# Side-chain substitutions in a minibinder against D,D-heptose 1,7-bisphosphate phosphatase

Target sequence, from the alphaproteobacterial enzyme: MPMREPFLVLLDRDGTINIDRHYLGDPAGLEFLPGALDGLTALRDAGAVLAIVTNQSGIGRGMFDREQADTVNDHLLAMLGAHGVEIAHVALCPHAPDEGCDCRKPAPGLAVEAAAATGLPLAQAWVIGDKSSDTGLADAVGARGILITADRLASPAEHFTARDLVEAAAIILAEQ

Starting 64-residue minibinder: QRTPSDIQLMIIIRLLRSRTKAFVYDARNGGTGKTRKQLIEDFETIIAMAKLVLKKMKKIEAEQ

Here is the predicted structure of the unmutated complex.
Amino acid sequence: MPMREPFLVLLDRDGTINIDRHYLGDPAGLEFLPGALDGLTALRDAGAVLAIVTNQSGIGRGMFDREQADTVNDHLLAMLGAHGVEIAHVALCPHAPDEGCDCRKPAPGLAVEAAAATGLPLAQAWVIGDKSSDTGLADAVGARGILITADRLASPAEHFTARDLVEAAAIILAEQ
Amino acid sequence: QRTPSDIQLMIIIRLLRSRTKAFVYDARNGGTGKTRKQLIEDFETIIAMAKLVLKKMKKIEAEQ
């Protein structure tokens, strides 16, 4: 039987995979959200290639440096790897909101970077995050967006809503 | 011999089963601290996931 072709899933970090600590500069503060591991494991089992696309304005604001942010991301990848979940790429925007960059979500730069690094098309990709900047990123690059929210009416009708990564994974697999 | 779509359906079913088991535990034990409103919201998620299972089943049938 032919294997299903891989597809790209772009994941916000804070508020989607791990608890949002607001300017997390210390890996000791990393804690998975409920359902994150189960949802990501389901996506892996279905052939998804997982990438993180994260705005880390704490760097541009001077709250921590790029090395500290990379250490937090490396620790998160190690935590995920210990549960058999591989992240193929981490795309990070270090800019403060007013710096006018091309990478701070919903600008397309992080998604373009992840697609280039994985060799997978954005048109068939999914973007999952807990902020409007994440569904805006999906819109900007022609991908499909899922908003993580407790309020199912918070997103436009063309975006899906999910309470966590378990429900998000179920949506993706049902739509594939 | 399972197809990729059959594998995906079984994955969704396993996720629904796990969510349902957690709901039963939370609803019966009181020790988790969930309010009645939170339990209702959890069950709404279970309903949404069951609809996704059905949608996938119909999609597989239509493709045969």
């Amino acid at each position: 039987m032919p294997m299903r072709e891989p597809f790209l899933v772009l994941l916000d970090r804070d508020g989607t995979i791990n608890i949002d600590r607001h300017y997390l500069g210390d890996p000791a503060g990393l804690e998975f959200l409920p359902g994150a591991l189960d949802g990501l494991t389901a996506l892996r089992d279905a052939g998804a290639v997982l990438a993180i696309v994260t705005n880390q304005s704490g760097i541009g604001r001077g709250m921590f440096d790029r090395e500290q942010a990379d250490t937090v991301n490396d620790h998160l990848l190690a935590m995920l790897g210990a549960h058999g979940v591989e992240i193929a790429h981490v795309a990070l925007c270090p800019h403060a909101p007013d710096e006018g960059c091309d990478c701070r979500k919903p600008a397309p730069g992080l998604a373009v970077e992840a697609a280039a690094a994985t060799g997978l098309p954005l048109a068939q990709a999914w973007v999952i995050g807990d902020k409007s900047s994440d569904t805006g990123l999906a819109d900007a690059v022609g991908a499909r967006g899922i908003l993580i929210t407790a309020d199912r009416l918070a997103s436009p009708a063309e975006h899906f809503t999910a309470r966590d990564l378990v429900e998000a994974a179920a949506i993706i697999l049902a739509e594939q | 011999q399972r197809t990729p779509s059959d594998i995906q359906l079984m994955i969704i079913i396993r996720l629904l089963r796990s969510r349902t088991k957690a709901f039963v535990y939370d609803a019966r034990n009181g020790g988790t601290g969930k309010t009645r409103k939170q339990l209702i919201e959890d069950f709404e998620t279970i309903i949404a996931m069951a609809k996704l299972v059905l949608k996938k089943m119909k999609k597989i049938e239509a493709e045969q």

All structures and binding effects described here were computed, and none was tested experimentally.

The site centered on a nonpolar, helical surface formed by target Ala42, Ala46, Val166, Ala170, Ile171, Leu173 and Ala174. Around it lay charged target residues, including Arg4, Arg152, Arg163, Glu167 and Glu175. The binder met this surface with two helices. Each round tested one substitution against the running best, initially the starting design.

## Round 1: p.Ser5Asp

Binder Ser5, early in helix 1, had no stable contact with the target. Taking on p.Ser5Asp resulted in a predicted loss of binding, so serine stayed. The aspartate only grazed target Gln176, perhaps bringing a charge near the interface without a partner to compensate.

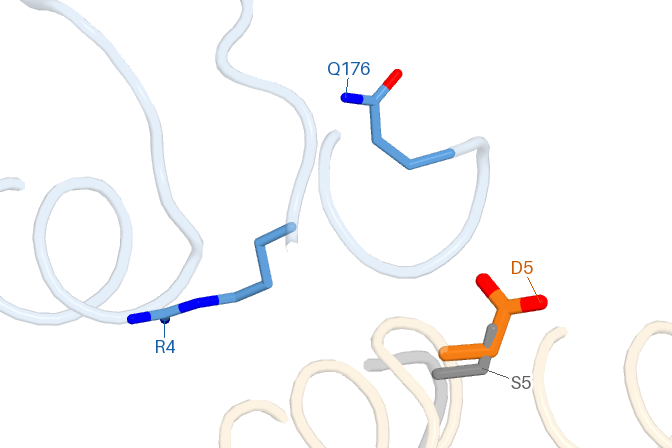
Binder p.Ser5Asp with target Arg4 and Gln176, showing the old side chain in gray, the new one in orange and target residues in blue. In every panel, a dashed line is a polar contact in that particular model; the text follows the consensus of the predictions, so the two can differ.

## Round 2: p.Pro4Val

Binder Pro4, in helix 1, rested against target Arg4. When p.Pro4Val was put in, predicted affinity held, and proline was retained. Valine only brushed target Met3, suggesting that the proline's packing contributed little.

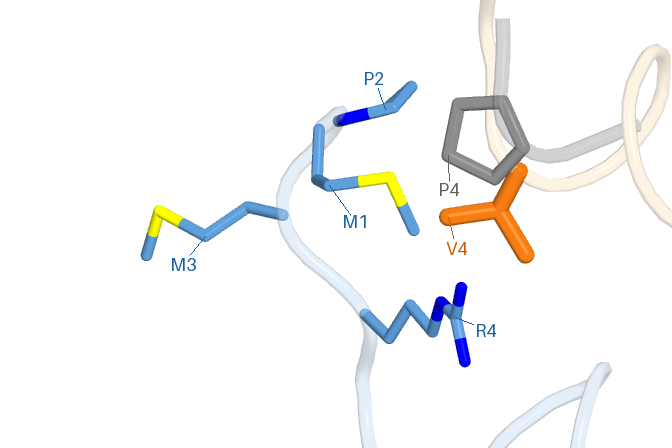
Binder p.Pro4Val with target Met1, Pro2, Met3 and Arg4.

## Round 3: p.Ile12Lys

Binder Ile12, in helix 1, sat against target Ala170, Leu173 and Ala174. For the p.Ile12Lys variant, computed affinity declined sharply, and it was dropped. No reliable bound arrangement emerged. A likely cause was the cost of burying a charge against nonpolar side chains.

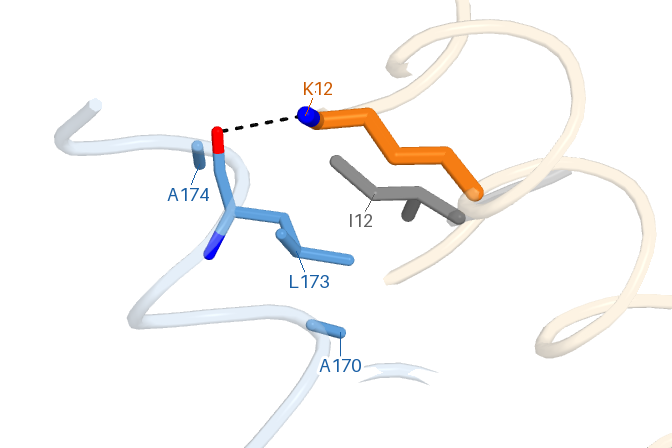
Binder p.Ile12Lys with target Ala170, Leu173 and Ala174.

## Round 4: p.Gln8Asp

Binder Gln8, in helix 1, lay against target Leu173. The predicted effect of p.Gln8Asp was favorable for binding, and the variant became the running best. Aspartate kept the Leu173 contact and formed a salt bridge with target Arg4, which also gained a backbone hydrogen bond with binder Pro4. Unlike the aspartate tried at position 5, this one found a positive partner, which probably explained the gain.

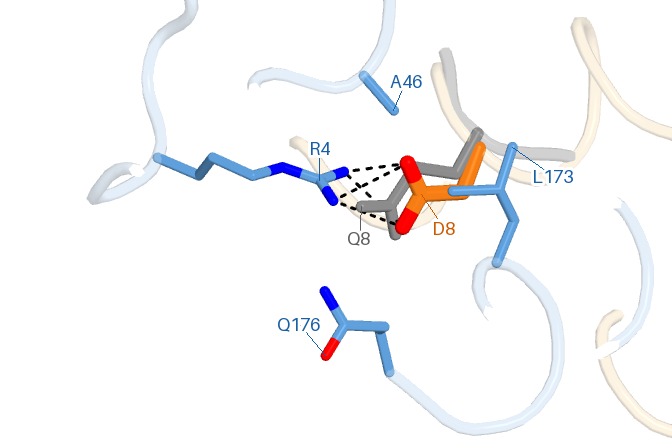
Binder p.Gln8Asp with target Arg4, Ala46, Leu173 and Gln176.

## Round 5: p.Leu15Tyr

Binder Leu15, in helix 1, touched target Ala42 and Val166. Taking on p.Leu15Tyr brought a large predicted loss of binding, so leucine remained. The variant could not be placed on the target with confidence. Tyrosine's ring and hydroxyl may have been too bulky or too polar for the space.

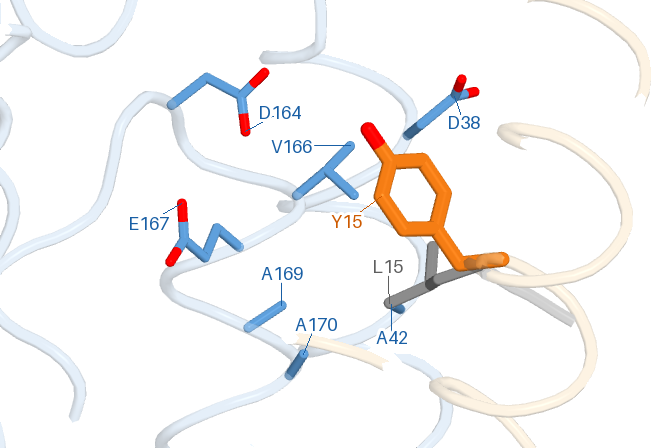
Binder p.Leu15Tyr, laid onto the earlier design's pose, with target residues including Asp38, Ala42 and Val166.

## Round 6: p.Ala48Val

Binder Ala48, in helix 2, scarcely reached target Glu167. When p.Ala48Val was introduced, modeled affinity rose, and it joined Asp8 in the running best. Valine packed against Glu167, its two extra methyl groups plausibly filling a gap. Even a charged residue offers carbon atoms to pack against.

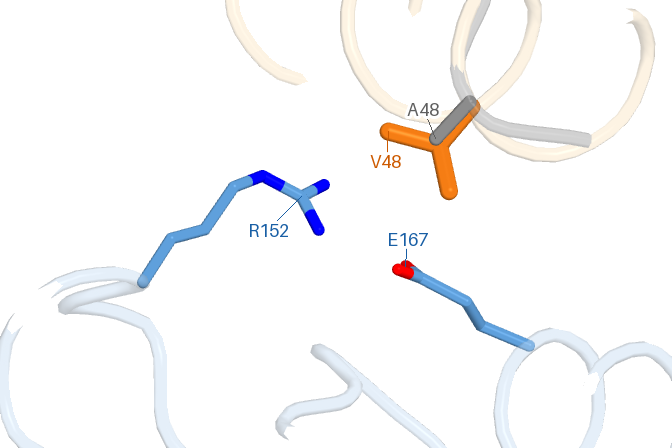
Binder p.Ala48Val with target Arg152 and Glu167.

## Round 7: p.Arg28Ser

Binder Arg28, late in helix 1, made no lasting target contact. For the p.Arg28Ser variant, predicted affinity held steady, and the running best stood. Serine made no lasting contact either, as expected of a position outside the interface.

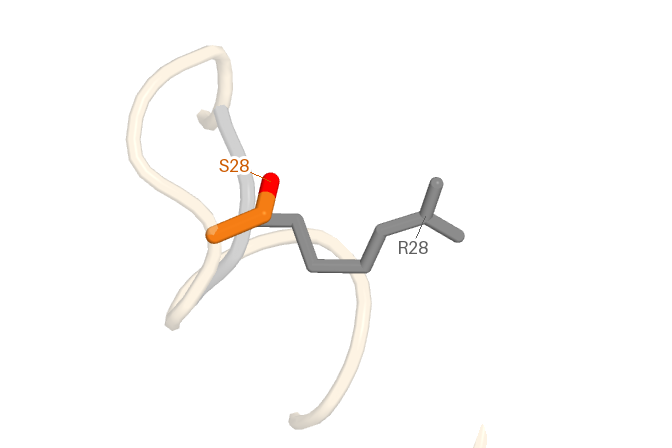
Binder p.Arg28Ser, with no target residue near enough to draw.

## Round 8: p.Ile12Phe

Binder Ile12 still covered target Ala170, Leu173 and Ala174. The computed effect of p.Ile12Phe was strongly unfavorable for binding, so isoleucine stayed. Phenylalanine touched the same residues, so the contacts alone did not explain the loss. Together with the lysine result, it suggested that this position needed a particular shape as well as nonpolar character.

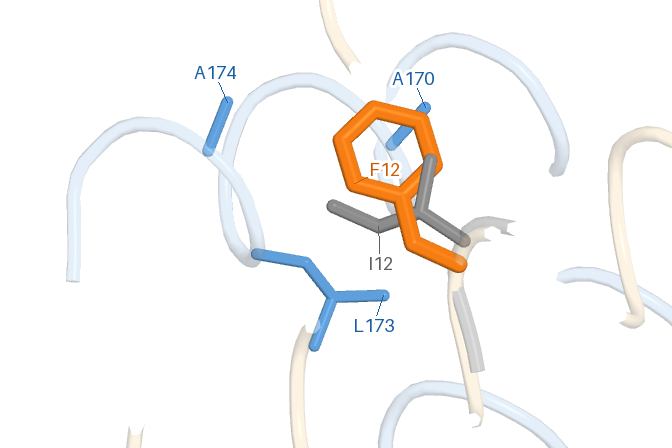
Binder p.Ile12Phe with target Ala170, Leu173 and Ala174.

## Round 9: p.Met49Arg

Binder Met49, in helix 2, leaned on target Val166. Taking on p.Met49Arg led to a large predicted loss of binding, and it was discarded. Arginine still reached Val166, but binder Arg19 lost its packing there, and binder Thr45 lost its hydrogen bond to target Arg152. A long, charged side chain on this nonpolar spot may have unsettled its neighbors.

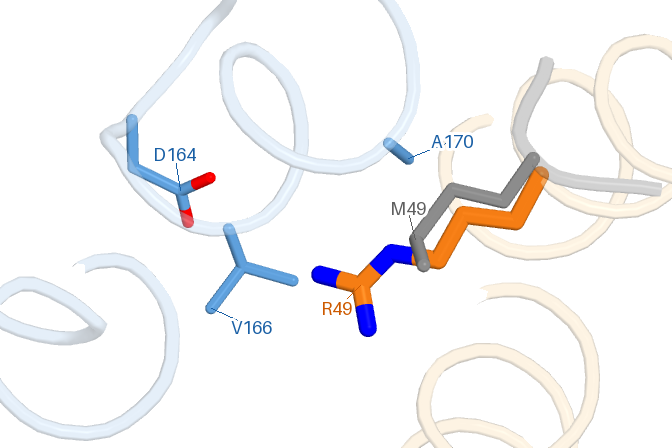
Binder p.Met49Arg with target Asp164, Val166 and Ala170.

## Round 10: p.Ile11Leu

Binder Ile11, in helix 1, spanned target Ala42, Asp45, Ala46 and Leu173. When p.Ile11Leu went in, predicted affinity held, and isoleucine was kept. Leucine retained only Asp45 and Ala46, while binder Leu15 gained contact with target Asp38. The losses and the gain may have roughly canceled.

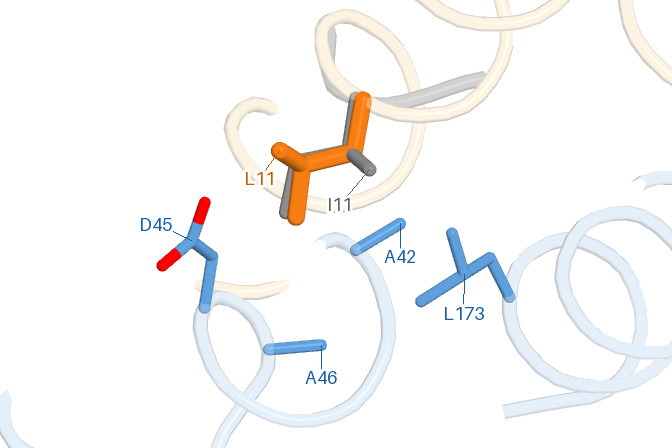
Binder p.Ile11Leu with target Ala42, Asp45, Ala46 and Leu173.

## Round 11: p.Thr45Ile

Binder Thr45, in helix 2, hydrogen-bonded to target Arg152. For the p.Thr45Ile variant, modeled affinity declined, so threonine remained. Isoleucine, which has no hydroxyl, lost that bond and lay against target Arg163 instead. The new packing apparently could not replace a polar interaction on this charged edge.

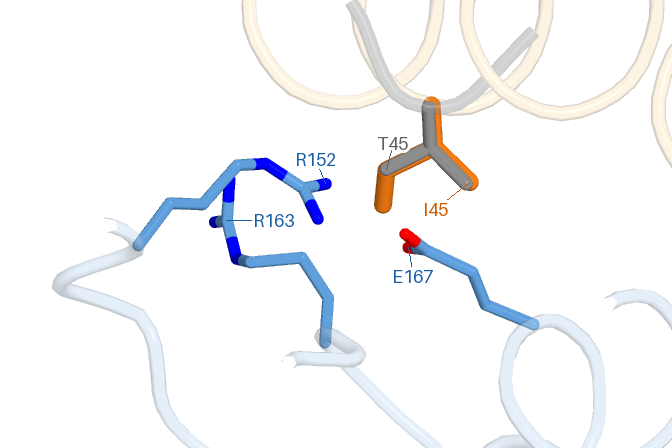
Binder p.Thr45Ile with target Arg152, Arg163 and Glu167.

## Round 12: p.Ile7Met

Binder Ile7, in helix 1, had no consistent target partner at this stage. The predicted effect of p.Ile7Met was neutral for binding, and it was not carried forward. Methionine reached target Met1, but chain ends are often mobile, so that contact may have been worth little.

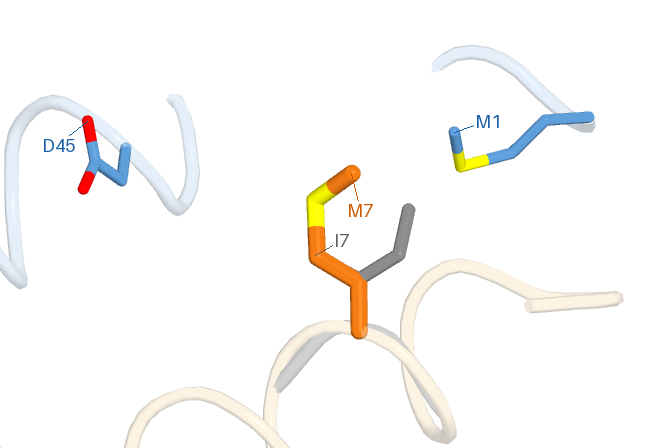
Binder p.Ile7Met with target Met1 and Asp45.

## Round 13: p.Ile11Val

Binder Ile11 still contacted target Ala42, Asp45, Ala46 and Leu173. Taking on p.Ile11Val produced a computed loss of binding, and it was set aside. Valine, one carbon smaller, kept Ala42 and Leu173 but lost Asp45 and Ala46. The tolerated leucine had preserved that lost pair, suggesting that reaching it mattered.

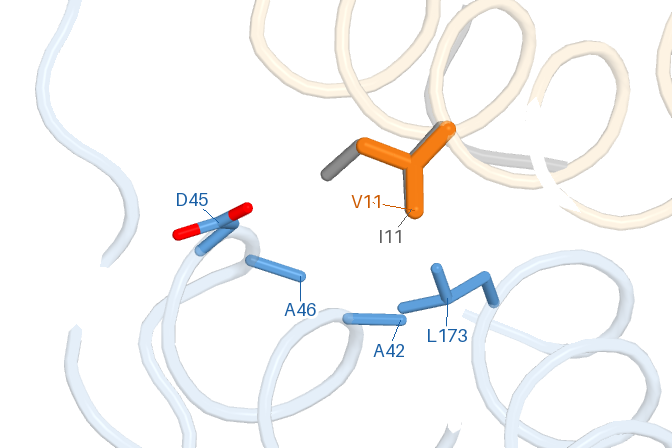
Binder p.Ile11Val with target Ala42, Asp45, Ala46 and Leu173.

## Round 14: p.Lys56Gln

Binder Lys56, in helix 2, hydrogen-bonded to the backbone of target Leu173 and Gln176 and lay across Leu173 and Ala174. When p.Lys56Gln was put in, predicted affinity fell steeply, so lysine stayed. Glutamine lost those bonds and merely skimmed Leu173 and Ala174, while binder Lys59 lost its hydrogen bond to the backbone of target Glu175. Lysine's length and positive charge probably suited the exposed carbonyls at the end of this target helix.

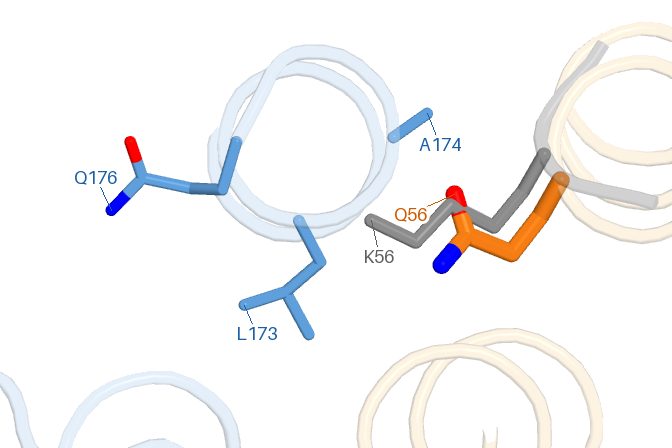
Binder p.Lys56Gln with target Leu173, Ala174 and Gln176.

## Round 15: p.Met49Leu

Binder Met49 still rested on target Val166. For the p.Met49Leu variant, predicted affinity improved, and it became the running best. Leucine kept the Val166 contact, while binder Thr45 gained a hydrogen bond and packing with target Glu167. Uncharged, unlike arginine, and less flexible than methionine, leucine may have seated helix 2 more snugly.

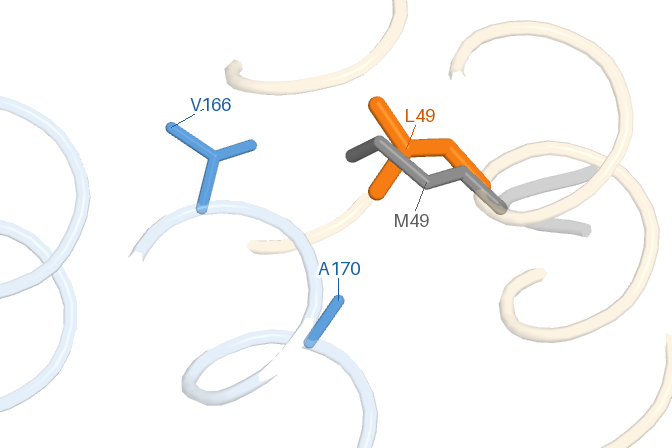
Binder p.Met49Leu with target Val166 and Ala170.

## Round 16: p.Ile7Leu

In the running best, binder Ile7 now touched target Pro2. The modeled effect of p.Ile7Leu was neutral for binding, and isoleucine remained. Leucine made only glancing contact with target Asp45. As with methionine, a change of partners at this position seemed to matter little.

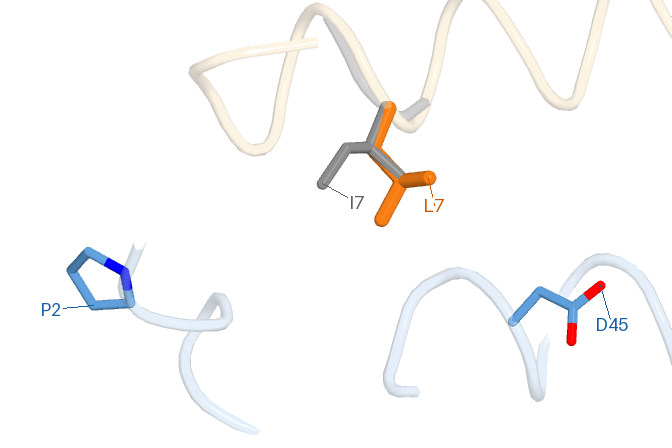
Binder p.Ile7Leu with target Pro2 and Asp45.

## The resulting design

The overall best carried p.Gln8Asp + p.Ala48Val + p.Met49Leu. It was predicted to bind far better than the start, through a confidently modeled interface.

Final sequence: QRTPSDIDLMIIIRLLRSRTKAFVYDARNGGTGKTRKQLIEDFETIIVLAKLVLKKMKKIEAEQ

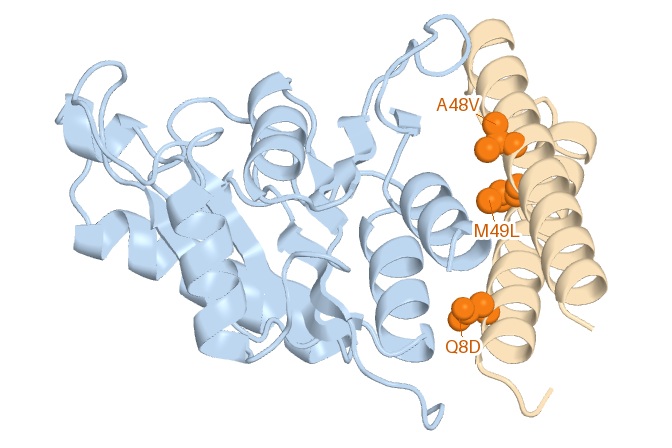
The final complex, with the target in pale blue, the binder in pale orange and the side chains changed from the start as orange spheres.

## What this target wants from a binder

The predictions favored medium-sized aliphatic side chains over the target's nonpolar center: isoleucine or leucine at binder position 11, isoleucine at 12, and leucine at 15 and 49. Binder Val48 extended that packing to target Glu167.

Around the rim, they favored polar groups with a partner in reach: binder Asp8 for target Arg4, binder Thr45 for target Arg152, Arg163 and Glu167, and binder Lys56 for the target backbone at Leu173 and Gln176. The final model also showed packing by binder Leu52 and salt bridges from binder Arg19, Glu41, Asp42, Glu44 and Lys55, though none of these was varied.

In the binder, the predictions disfavored positive charge at 12 or 49, aromatic bulk at 12 or 15, a shorter side chain at 11, an unpaired aspartate at 5, and loss of the hydrogen bonds at 45 or 56. The substitutions tried at 4, 7 and 28 made little predicted difference.